Engineer: How does a nanobody grip a patch of helices and loops where nonpolar side chains mix with charges and exposed backbone? The target is a DUF1993 domain-containing protein.

Target: MTISLYDLSVPTFLQTSRAIGNVLDRAVQYCGEAGANPDDFVEVRLFDDMAPFHFQIEALKNHSVWGLKTVKTGAFTPPPLVGPMPFSDLQAIVRQAIADLEALTPDEVNSWSGKDLEIDVFRPLDPANASTSKWGPQRLAFTPETYLLTYSLPNFYFHVVTAYNILRAQGMPIGKGDYEGTLRSKPA

Starting nanobody: EVQLVESGGGVVQPGGSLRLSCAASGFSISSSILYWYRQAAGIERELIASIFVLGITGYVDSVKGRFTISRDNSENTMYLQMNSLRAEDTGLYYCAALVYTYTSLDVESEKYWGQGTLVTVSS

A model of the two together, with the target as the first chain:
């Protein structure tokens, strides 16, 4: 059995987008129980030189929803980053990402399969020294499948798990199962 | 064994100050959310203050600006500085901590409580 372009992408992004949405909702619940304001977490970073929580949430949509739009159109053109915003607006970004993914059909997405794409992606200019290298655009050839599997999906997971870890590092009682969400197991 | 022990309660006049301490043993507070609750006579225990691992704090409106929660990870102790005390602040004050334990599969958490220290604000 071969996996379709739809099956490798849309349900995969949906599983984790729904999971992080639930994590954000639980974070608001824990803030309420603790008398804390969720907005105080919007600019928290996991480490000083890593991007803040609000960037992680915008980036996860840019690599999921806009990854799929990139393979449709051949160009990566997400909306400009907004920056810091209320935590409730970050929750809304995730809800909108879920809605956008749910609107895609197998027939439409599978019709994109087999294209040859050239896409500008941001990569280390010196990959042998990636941790210290400047980054810039590289025009690389992909299929929709290789773009999504090797670029969009790794970046999406990176930003989702970073958002999860920012909250967990504050001591919030969330766990790996909350990150996994609902597994795509076979029906009984 | 996880233990939390409050101290610093007592009798104080309205407008006065007290500092409560909560000494922890059996775990490191450095990885825990820490809480202060209070219970007045005939009322359910209520959250009054919290502090997250990296220092974000929460307060209920009735204590904002008067009470300050803090932690000293090196002494494994947390504090509640109470200023401008009012008669309605009278009650039994409890510290609590969200404590994590690790299994071979995952991480679990549980909230632990101290036994309380009495604060009486009276003229």
């Amino acid at each position: 059995m071969t996996i379709s372009l739809y099956d490798l992408s849309v349900p995969t992004f949906l599983q984790t987008s729904r999971a992080i949405g639930n994590v954000l909702d639980r974070a608001v619940q824990y803030c309420g129980e603790a008398g804390a304001n969720p907005d105080d977490f919007v600019e928290v970073r996991l480490f000083d030189d890593m991007a803040p929580f609000h960037f992680q949430i915008e980036a996860l949509k840019n690599h999921s929803v806009w990854g799929l739009k990139t393979v449709k159109t051949g160009a990566f053109t997400p909306p400009p980053l907004v920056g810091p915003m209320p935590f409730s607006d970050l929750q809304a970004i995730v809800r909108q990402a879920i809605a956008d993914l749910e609107a895609l059909t197998p027939d439409e997405v599978n019709s994109w399969s087999g294209k040859d794409l050239e896409i500008d992606v941001f990569r280390p200019l010196d990959p042998a020294n990636a941790s210290t290298s400047k980054w810039g655009p590289q025009r690389l050839a992909f299929t929709p499948e290789t773009y999504l599997l090797t670029y969009s999906l790794p970046n999406f997971y990176f930003h989702v798990v970073t958002a999860y870890n920012i909250l967990r590092a504050q001591g919030m009682p969330i766990g790996k199962g909350d990150y996994e969400g609902t597994l795509r197991s076979k029906p009984a | 064994e996880v233990q939390l022990v409050e101290s610093g309660g007592g009798v104080v006049q309205p407008g006065g100050s007290l500092r409560l301490s909560c000494a922890a043993s059996g775990f490191s507070i450095s990885s825990s959310i820490l809480y202060w609750y209070r219970q007045a006579a005939g009322i359910e225990r209520e959250l009054i203050a919290s502090i997250f691992v990296l220092g974000i704090t929460g307060y209920v409106d009735s204590v904002k600006g008067r009470f300050t929660i803090s932690r000293d990870n090196s002494e494994n102790t947390m504090y509640l500085q109470m200023n401008s005390l009012r008669a309605e602040d009278t009650g039994l004050y409890y510290c609590a901590a969200l404590v994590y334990t690790y299994t071979s599969l995952d991480v679990e958490s549980e909230k632990y409580w101290g036994q309380g220290t009495l604060v009486t604000v009276s003229s």

Analyst: All structures and outcomes here are model predictions, untested by experiment. Numbering is sequential along each chain, not by an antibody scheme. Substituted residues are always the binder's, and the residues they contact are the target's.

Engineer: Is binding better or worse with isoleucine 33 to leucine, phenylalanine 52 to methionine and tyrosine 59 to asparagine?

Analyst: Ile33 in CDR1 rests on Gly171. In CDR2, Phe52 nestles among Ala34, Ala36, Phe41, Gln170 and Met172, while Tyr59 grazes Gly35. Predicted binding is far worse, with no reliable pose. Flexible methionine may replace the ring poorly, though any of the three could be responsible.

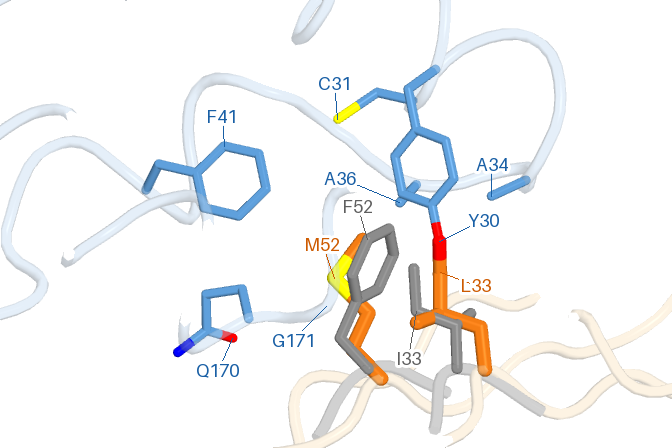
Phenylalanine 52 to methionine and isoleucine 33 to leucine, old side chains gray and new orange, near target Ala34, Phe41 and Gly171 in blue. Here and below, any dashes link polar atoms that lie close in one sampled model; some don't hold up in repeat predictions, and the text doesn't count them.

Engineer: What is the impact of valine 53 to asparagine with isoleucine 56 to valine?

Analyst: In CDR2, Val53 touches Gln170, their backbones hydrogen-bonded, and Ile56 lies against Asp40 and Phe41. Computed binding strength falls sharply, and no dependable complex emerges. Shortening Ile56 may loosen its packing.

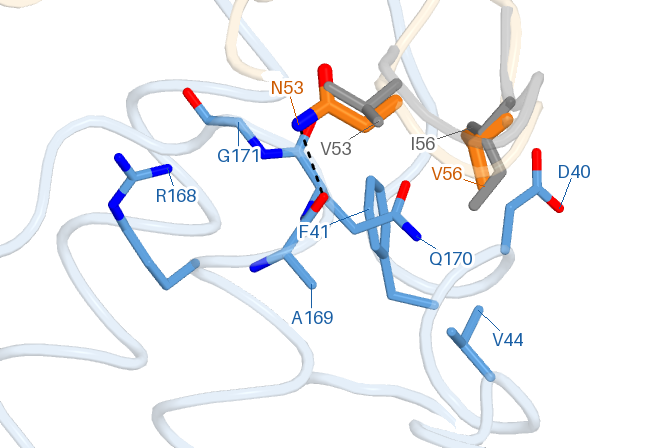
Isoleucine 56 to valine and valine 53 to asparagine, beside target Asp40, Phe41 and Gln170.

Engineer: Verdict on glycine 58 to serine, tyrosine 100 to lysine and aspartate 106 to asparagine?

Analyst: Gly58 in CDR2 skims Ala34 through Ala36. In CDR3, Asp106 brushes Lys176 and Gly177, while Tyr100 covers Arg168, Gly171 and Pro173 and hydrogen-bonds to the Gly171 and Met172 backbones. Strongly detrimental in the prediction, with the pose unresolved. Lysine may be repelled by target Arg168.

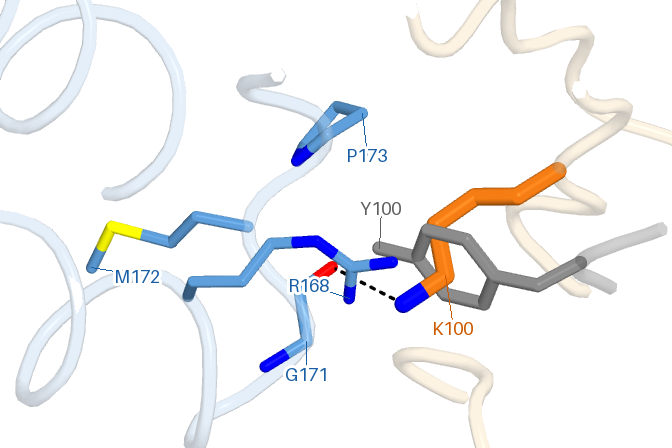
Tyrosine 100 to lysine, near target Arg168 and Pro173.

Engineer: Is binding enhanced by valine 53 to tyrosine with isoleucine 56 to serine?

Analyst: These again replace the residues facing Gln170, Asp40 and Phe41. No, modelled binding is greatly diminished and the placement uncertain. Tyrosine might crowd the backbone pairing, while serine offers little nonpolar surface.

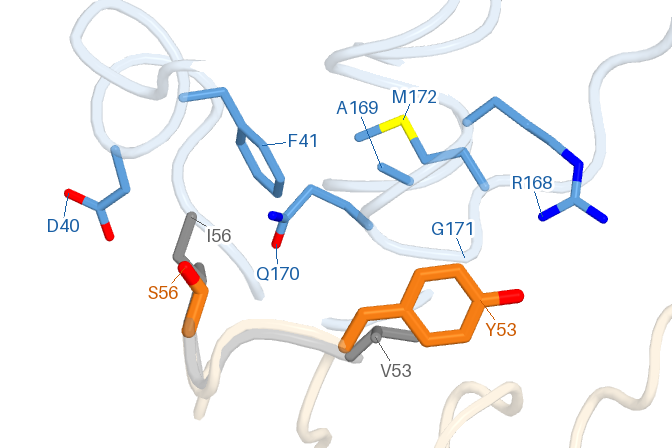
Valine 53 to tyrosine and isoleucine 56 to serine, overlaid on the earlier pose near target Phe41 and Gln170.

Engineer: What would you anticipate from isoleucine 56 to leucine with aspartate 106 to threonine?

Analyst: Ile56 leans on Asp40 and Phe41, whereas Asp106 hardly reaches Lys176 and Gly177. A steep decline is expected, without a trustworthy pose. Leucine matches isoleucine's size, so branching may matter, although threonine could also contribute.

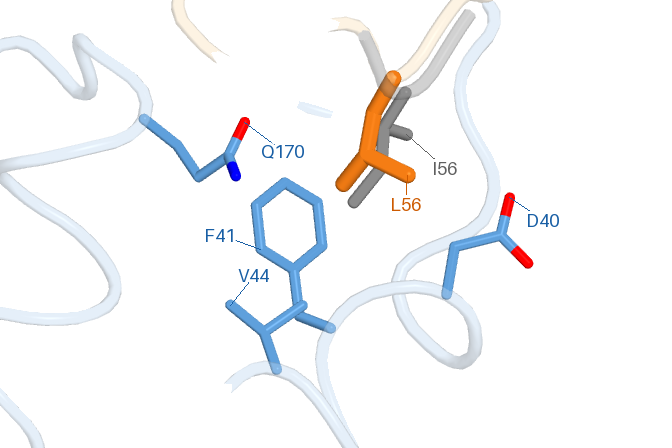
Isoleucine 56 to leucine, beside target Asp40 and Phe41.

Engineer: Better or worse with isoleucine 33 to tyrosine and glycine 58 to phenylalanine?

Analyst: Ile33 meets Gly171, and Gly58 lightly touches Ala34 through Ala36. Much worse; predicted binding drops and no clear pose remains. The added rings may not fit so close to the target's backbone.

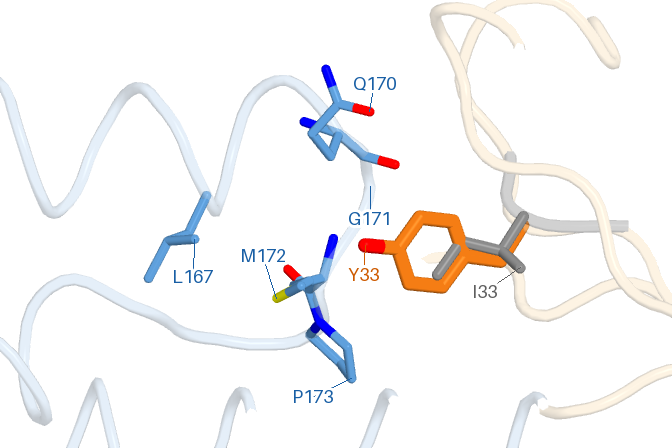
Isoleucine 33 to tyrosine, overlaid on the earlier pose near target Gly171 and Met172.

Engineer: How do phenylalanine 52 to glutamine, leucine 54 to histidine and isoleucine 56 to serine affect binding?

Analyst: Phe52 and Ile56 share Phe41, and Leu54 touches Gln170. Computed strength decreases greatly, leaving the arrangement uncertain. Making all three CDR2 residues more polar probably sacrifices hydrophobic packing.

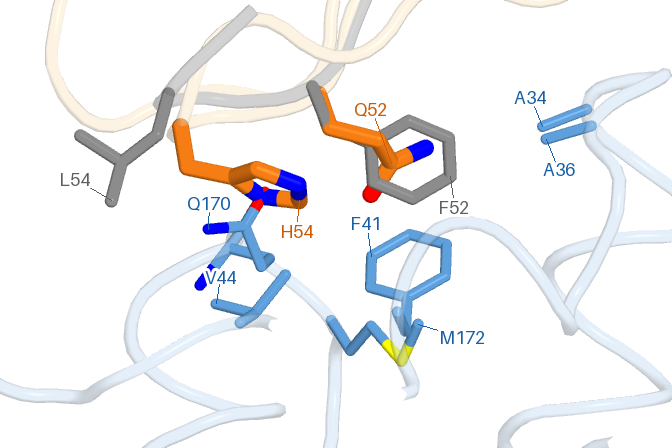
Phenylalanine 52 to glutamine and leucine 54 to histidine, overlaid on the earlier pose near target Phe41 and Gln170.

Engineer: Your verdict on serine 31 to threonine, leucine 54 to arginine and tyrosine 100 to tryptophan?

Analyst: Ser31 in CDR1 has no stable contact, Leu54 meets Gln170, and Tyr100 lies along Arg168 and Gly171 through Pro173. Beneficial, by prediction, so this replaces the start as the running best. Arg54 keeps Gln170 and hydrogen-bonds to the Leu46 backbone. Trp100 trades tyrosine's hydrogen bonds for packing against Met172, and Thr31 stays unengaged. Either new contact could explain the gain.

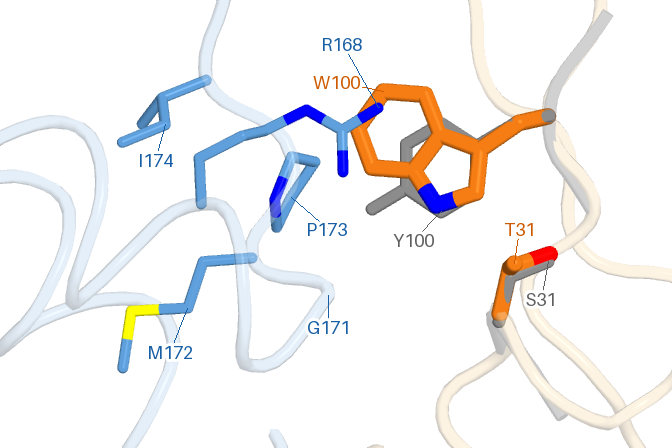
Tyrosine 100 to tryptophan and serine 31 to threonine, with target Arg168, Met172 and Pro173.

Engineer: Does phenylalanine 52 to methionine with valine 53 to histidine enhance that design?

Analyst: Phe52 bridges Ala34, Phe41 and Met172, while Val53 pairs with Gln170. No, predicted binding is severely diminished, with no convincing pose. Losing the ring is again a plausible cause, inseparable here from adding histidine.

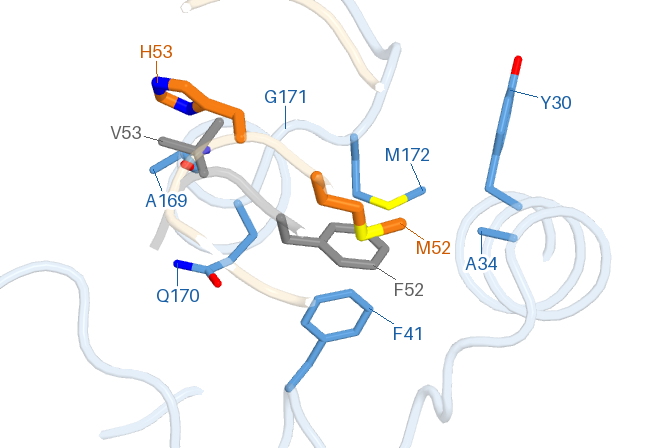
Phenylalanine 52 to methionine and valine 53 to histidine, near target Phe41, Gln170 and Met172.

Engineer: What do you expect from valine 53 to asparagine with tryptophan 100 to alanine?

Analyst: Val53 holds Gln170, and Trp100 spans Arg168 and Gly171 through Pro173. An improvement is predicted, and both substitutions carry forward. Asn53 keeps valine's contacts and adds a hydrogen bond to the Ala169 backbone, while Ala100 touches only Pro173. Binder Thr31 gains a backbone hydrogen bond to Arg168, Ile33 reaches Met172, and Phe52 reaches Cys31. Removing bulk may let the loops settle closer. Asparagine's earlier setback may therefore reflect its companion, Val56, or the different background.

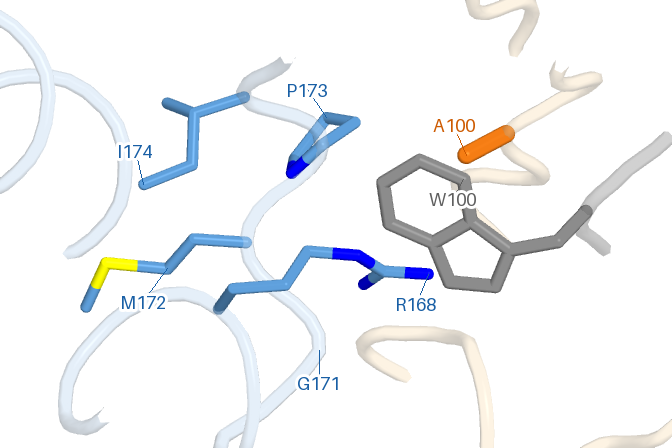
Tryptophan 100 to alanine, near target Arg168 and Pro173.

Engineer: Would threonine 31 to valine with leucine 98 to phenylalanine bind better or worse?

Analyst: Thr31 has that bond to Arg168, and Leu98 in CDR3 sits against Tyr30 and Pro173. Far worse, as modelled. Val31 keeps the bond, but Phe98 retains only Pro173. Binder Ile33, Phe52 and Ala100 lose Tyr30, Cys31 and Pro173, respectively. The larger ring may wedge the surfaces apart.

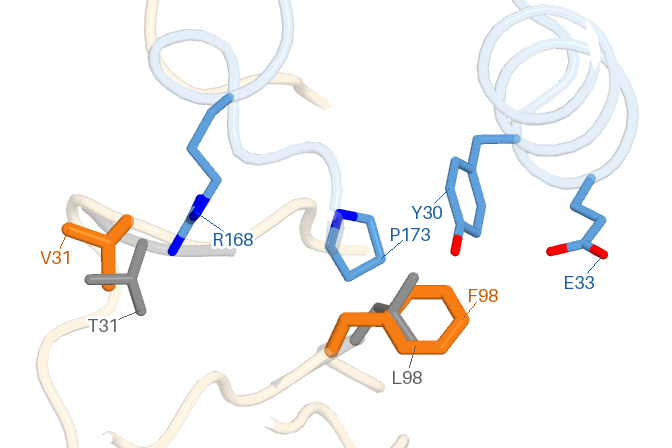
Leucine 98 to phenylalanine and threonine 31 to valine, with target Tyr30, Arg168 and Pro173.

Engineer: What is the effect of asparagine 53 to valine with leucine 105 to asparagine?

Analyst: Asn53 bonds to the Ala169 and Gln170 backbones, and Leu105 in CDR3 has no lasting contact. Predicted binding strength increases, making this the running best. Val53 keeps the Gln170 pairing and touches Gly171, while Asn105 hydrogen-bonds to Lys176. That bond may help outweigh the lost contacts, which include those from binder Thr31 to Arg168 and Ala100 to Pro173.

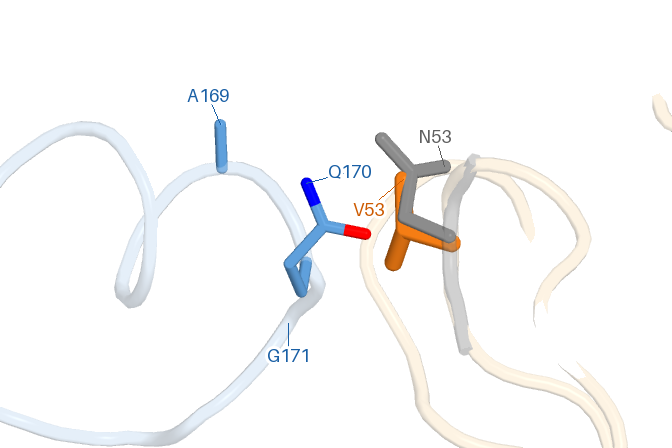
Asparagine 53 to valine, beside target Ala169, Gln170 and Gly171.

Engineer: Verdict on alanine 100 to lysine with glutamate 108 to aspartate?

Analyst: Ala100 now only grazes Pro173, and Glu108 in CDR3 has no consistent partner. Highly detrimental, by prediction. Lys100 bonds to the Gly171 backbone but puts positive charge beside Arg168. Binder Tyr102 loses its hydrogen bonds to Arg168 and the Ile174 backbone, suggesting displacement as well as repulsion. Asp108 remains unengaged.

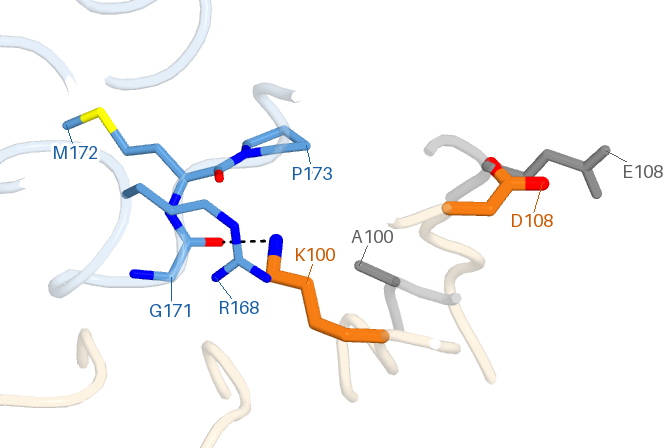
Alanine 100 to lysine and glutamate 108 to aspartate, with target Arg168 and Gly171.

Engineer: Is binding enhanced by threonine 57 to alanine, alanine 100 to lysine and aspartate 106 to asparagine?

Analyst: Thr57 in CDR2 skims Ala36 and Asp40, Ala100 brushes Pro173, and Asp106 has no firm contact. No, computed binding is much diminished. Ala57 sits free, Asn106 gains Gly175 and a bond to the Lys176 backbone, and binder Tyr59 pairs with Gly35. However, Lys100 again abuts Arg168, while binder Tyr35, Tyr102 and Val107 each lose a contact. Repulsion probably outweighs the gains.

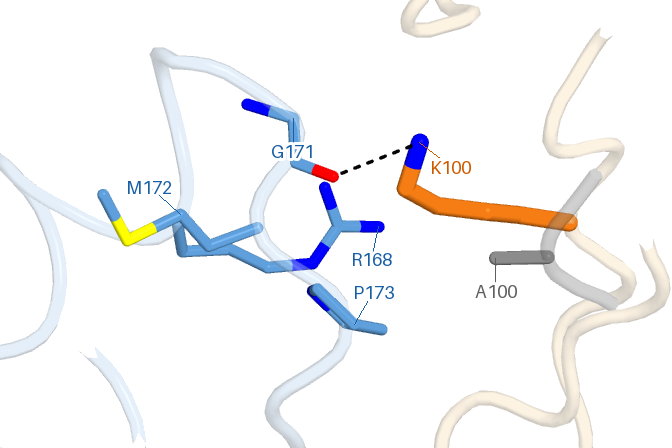
Alanine 100 to lysine, near target Arg168 and Pro173.

Engineer: What would you anticipate from glycine 58 to serine, alanine 100 to lysine and glutamate 108 to aspartate?

Analyst: Gly58 just reaches Ala34 through Ala36, Ala100 skims Pro173, and Glu108 lacks a partner. A large decline is predicted. Ser58 bonds to the Gly35 backbone and touches Ala36, but Lys100 meets Arg168, which binder Tyr102 releases. Lysine is the likeliest cause, since it fares badly with every set of companions.

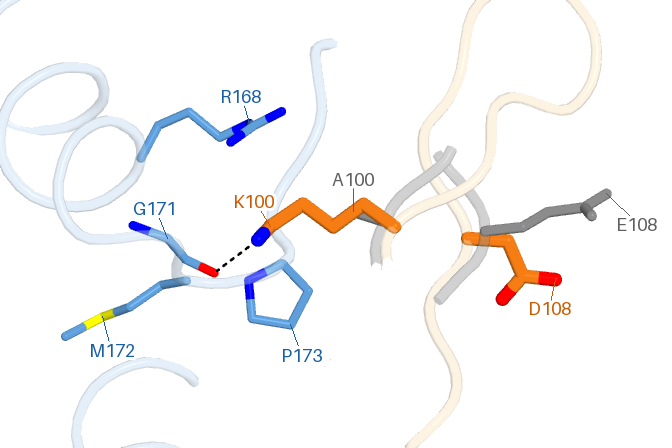
Alanine 100 to lysine and glutamate 108 to aspartate, with target Arg168, Gly171 and Pro173.

Engineer: Which design is best overall?

Analyst: The one that introduces Asn105. Relative to the start, it carries serine 31 to threonine, leucine 54 to arginine, tyrosine 100 to alanine and leucine 105 to asparagine. Its predicted binding is far better, and its interface is confidently modelled.

Sequence: EVQLVESGGGVVQPGGSLRLSCAASGFSISTSILYWYRQAAGIERELIASIFVRGITGYVDSVKGRFTISRDNSENTMYLQMNSLRAEDTGLYYCAALVATYTSNDVESEKYWGQGTLVTVSS

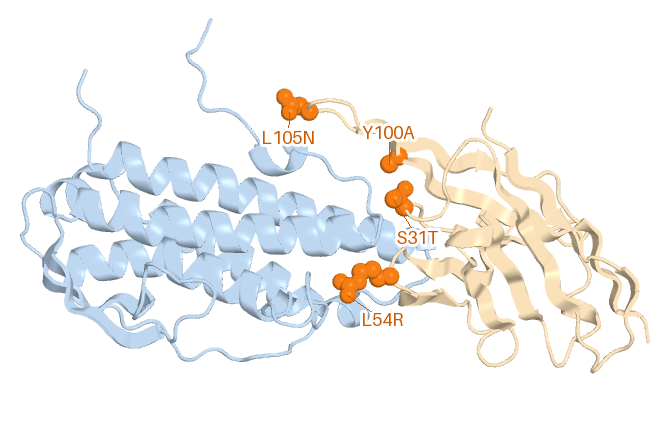
The final complex, target pale blue and binder pale orange, with side chains that differ from the start as orange spheres.

Engineer: What does this target want from a binder?

Analyst: The predictions favor a closely fitted nonpolar core: aromatic Phe52 among target Ala34, Phe41 and Met172, branched Ile56 against Phe41, Ile33 against Gly171, and Leu98 between Tyr30 and Pro173. Binder position 53 pairs with the Gln170 backbone as valine or asparagine, with Arg54 alongside. Binder Tyr35, Leu47 and Ser50 surround Ala34, and Val107 and Ser109 cover Pro173. Uncharged hydrogen-bonding side chains suit the target's positive residues, with Tyr102 at Arg168 and Asn105 at Lys176.

At binder position 100, the predictions favor small alanine and disfavor lysine. They also argue against replacing Phe52 or Ile56, or adding rings at binder positions 33, 58 or 98. Because every design combines substitutions, each preference remains an inference.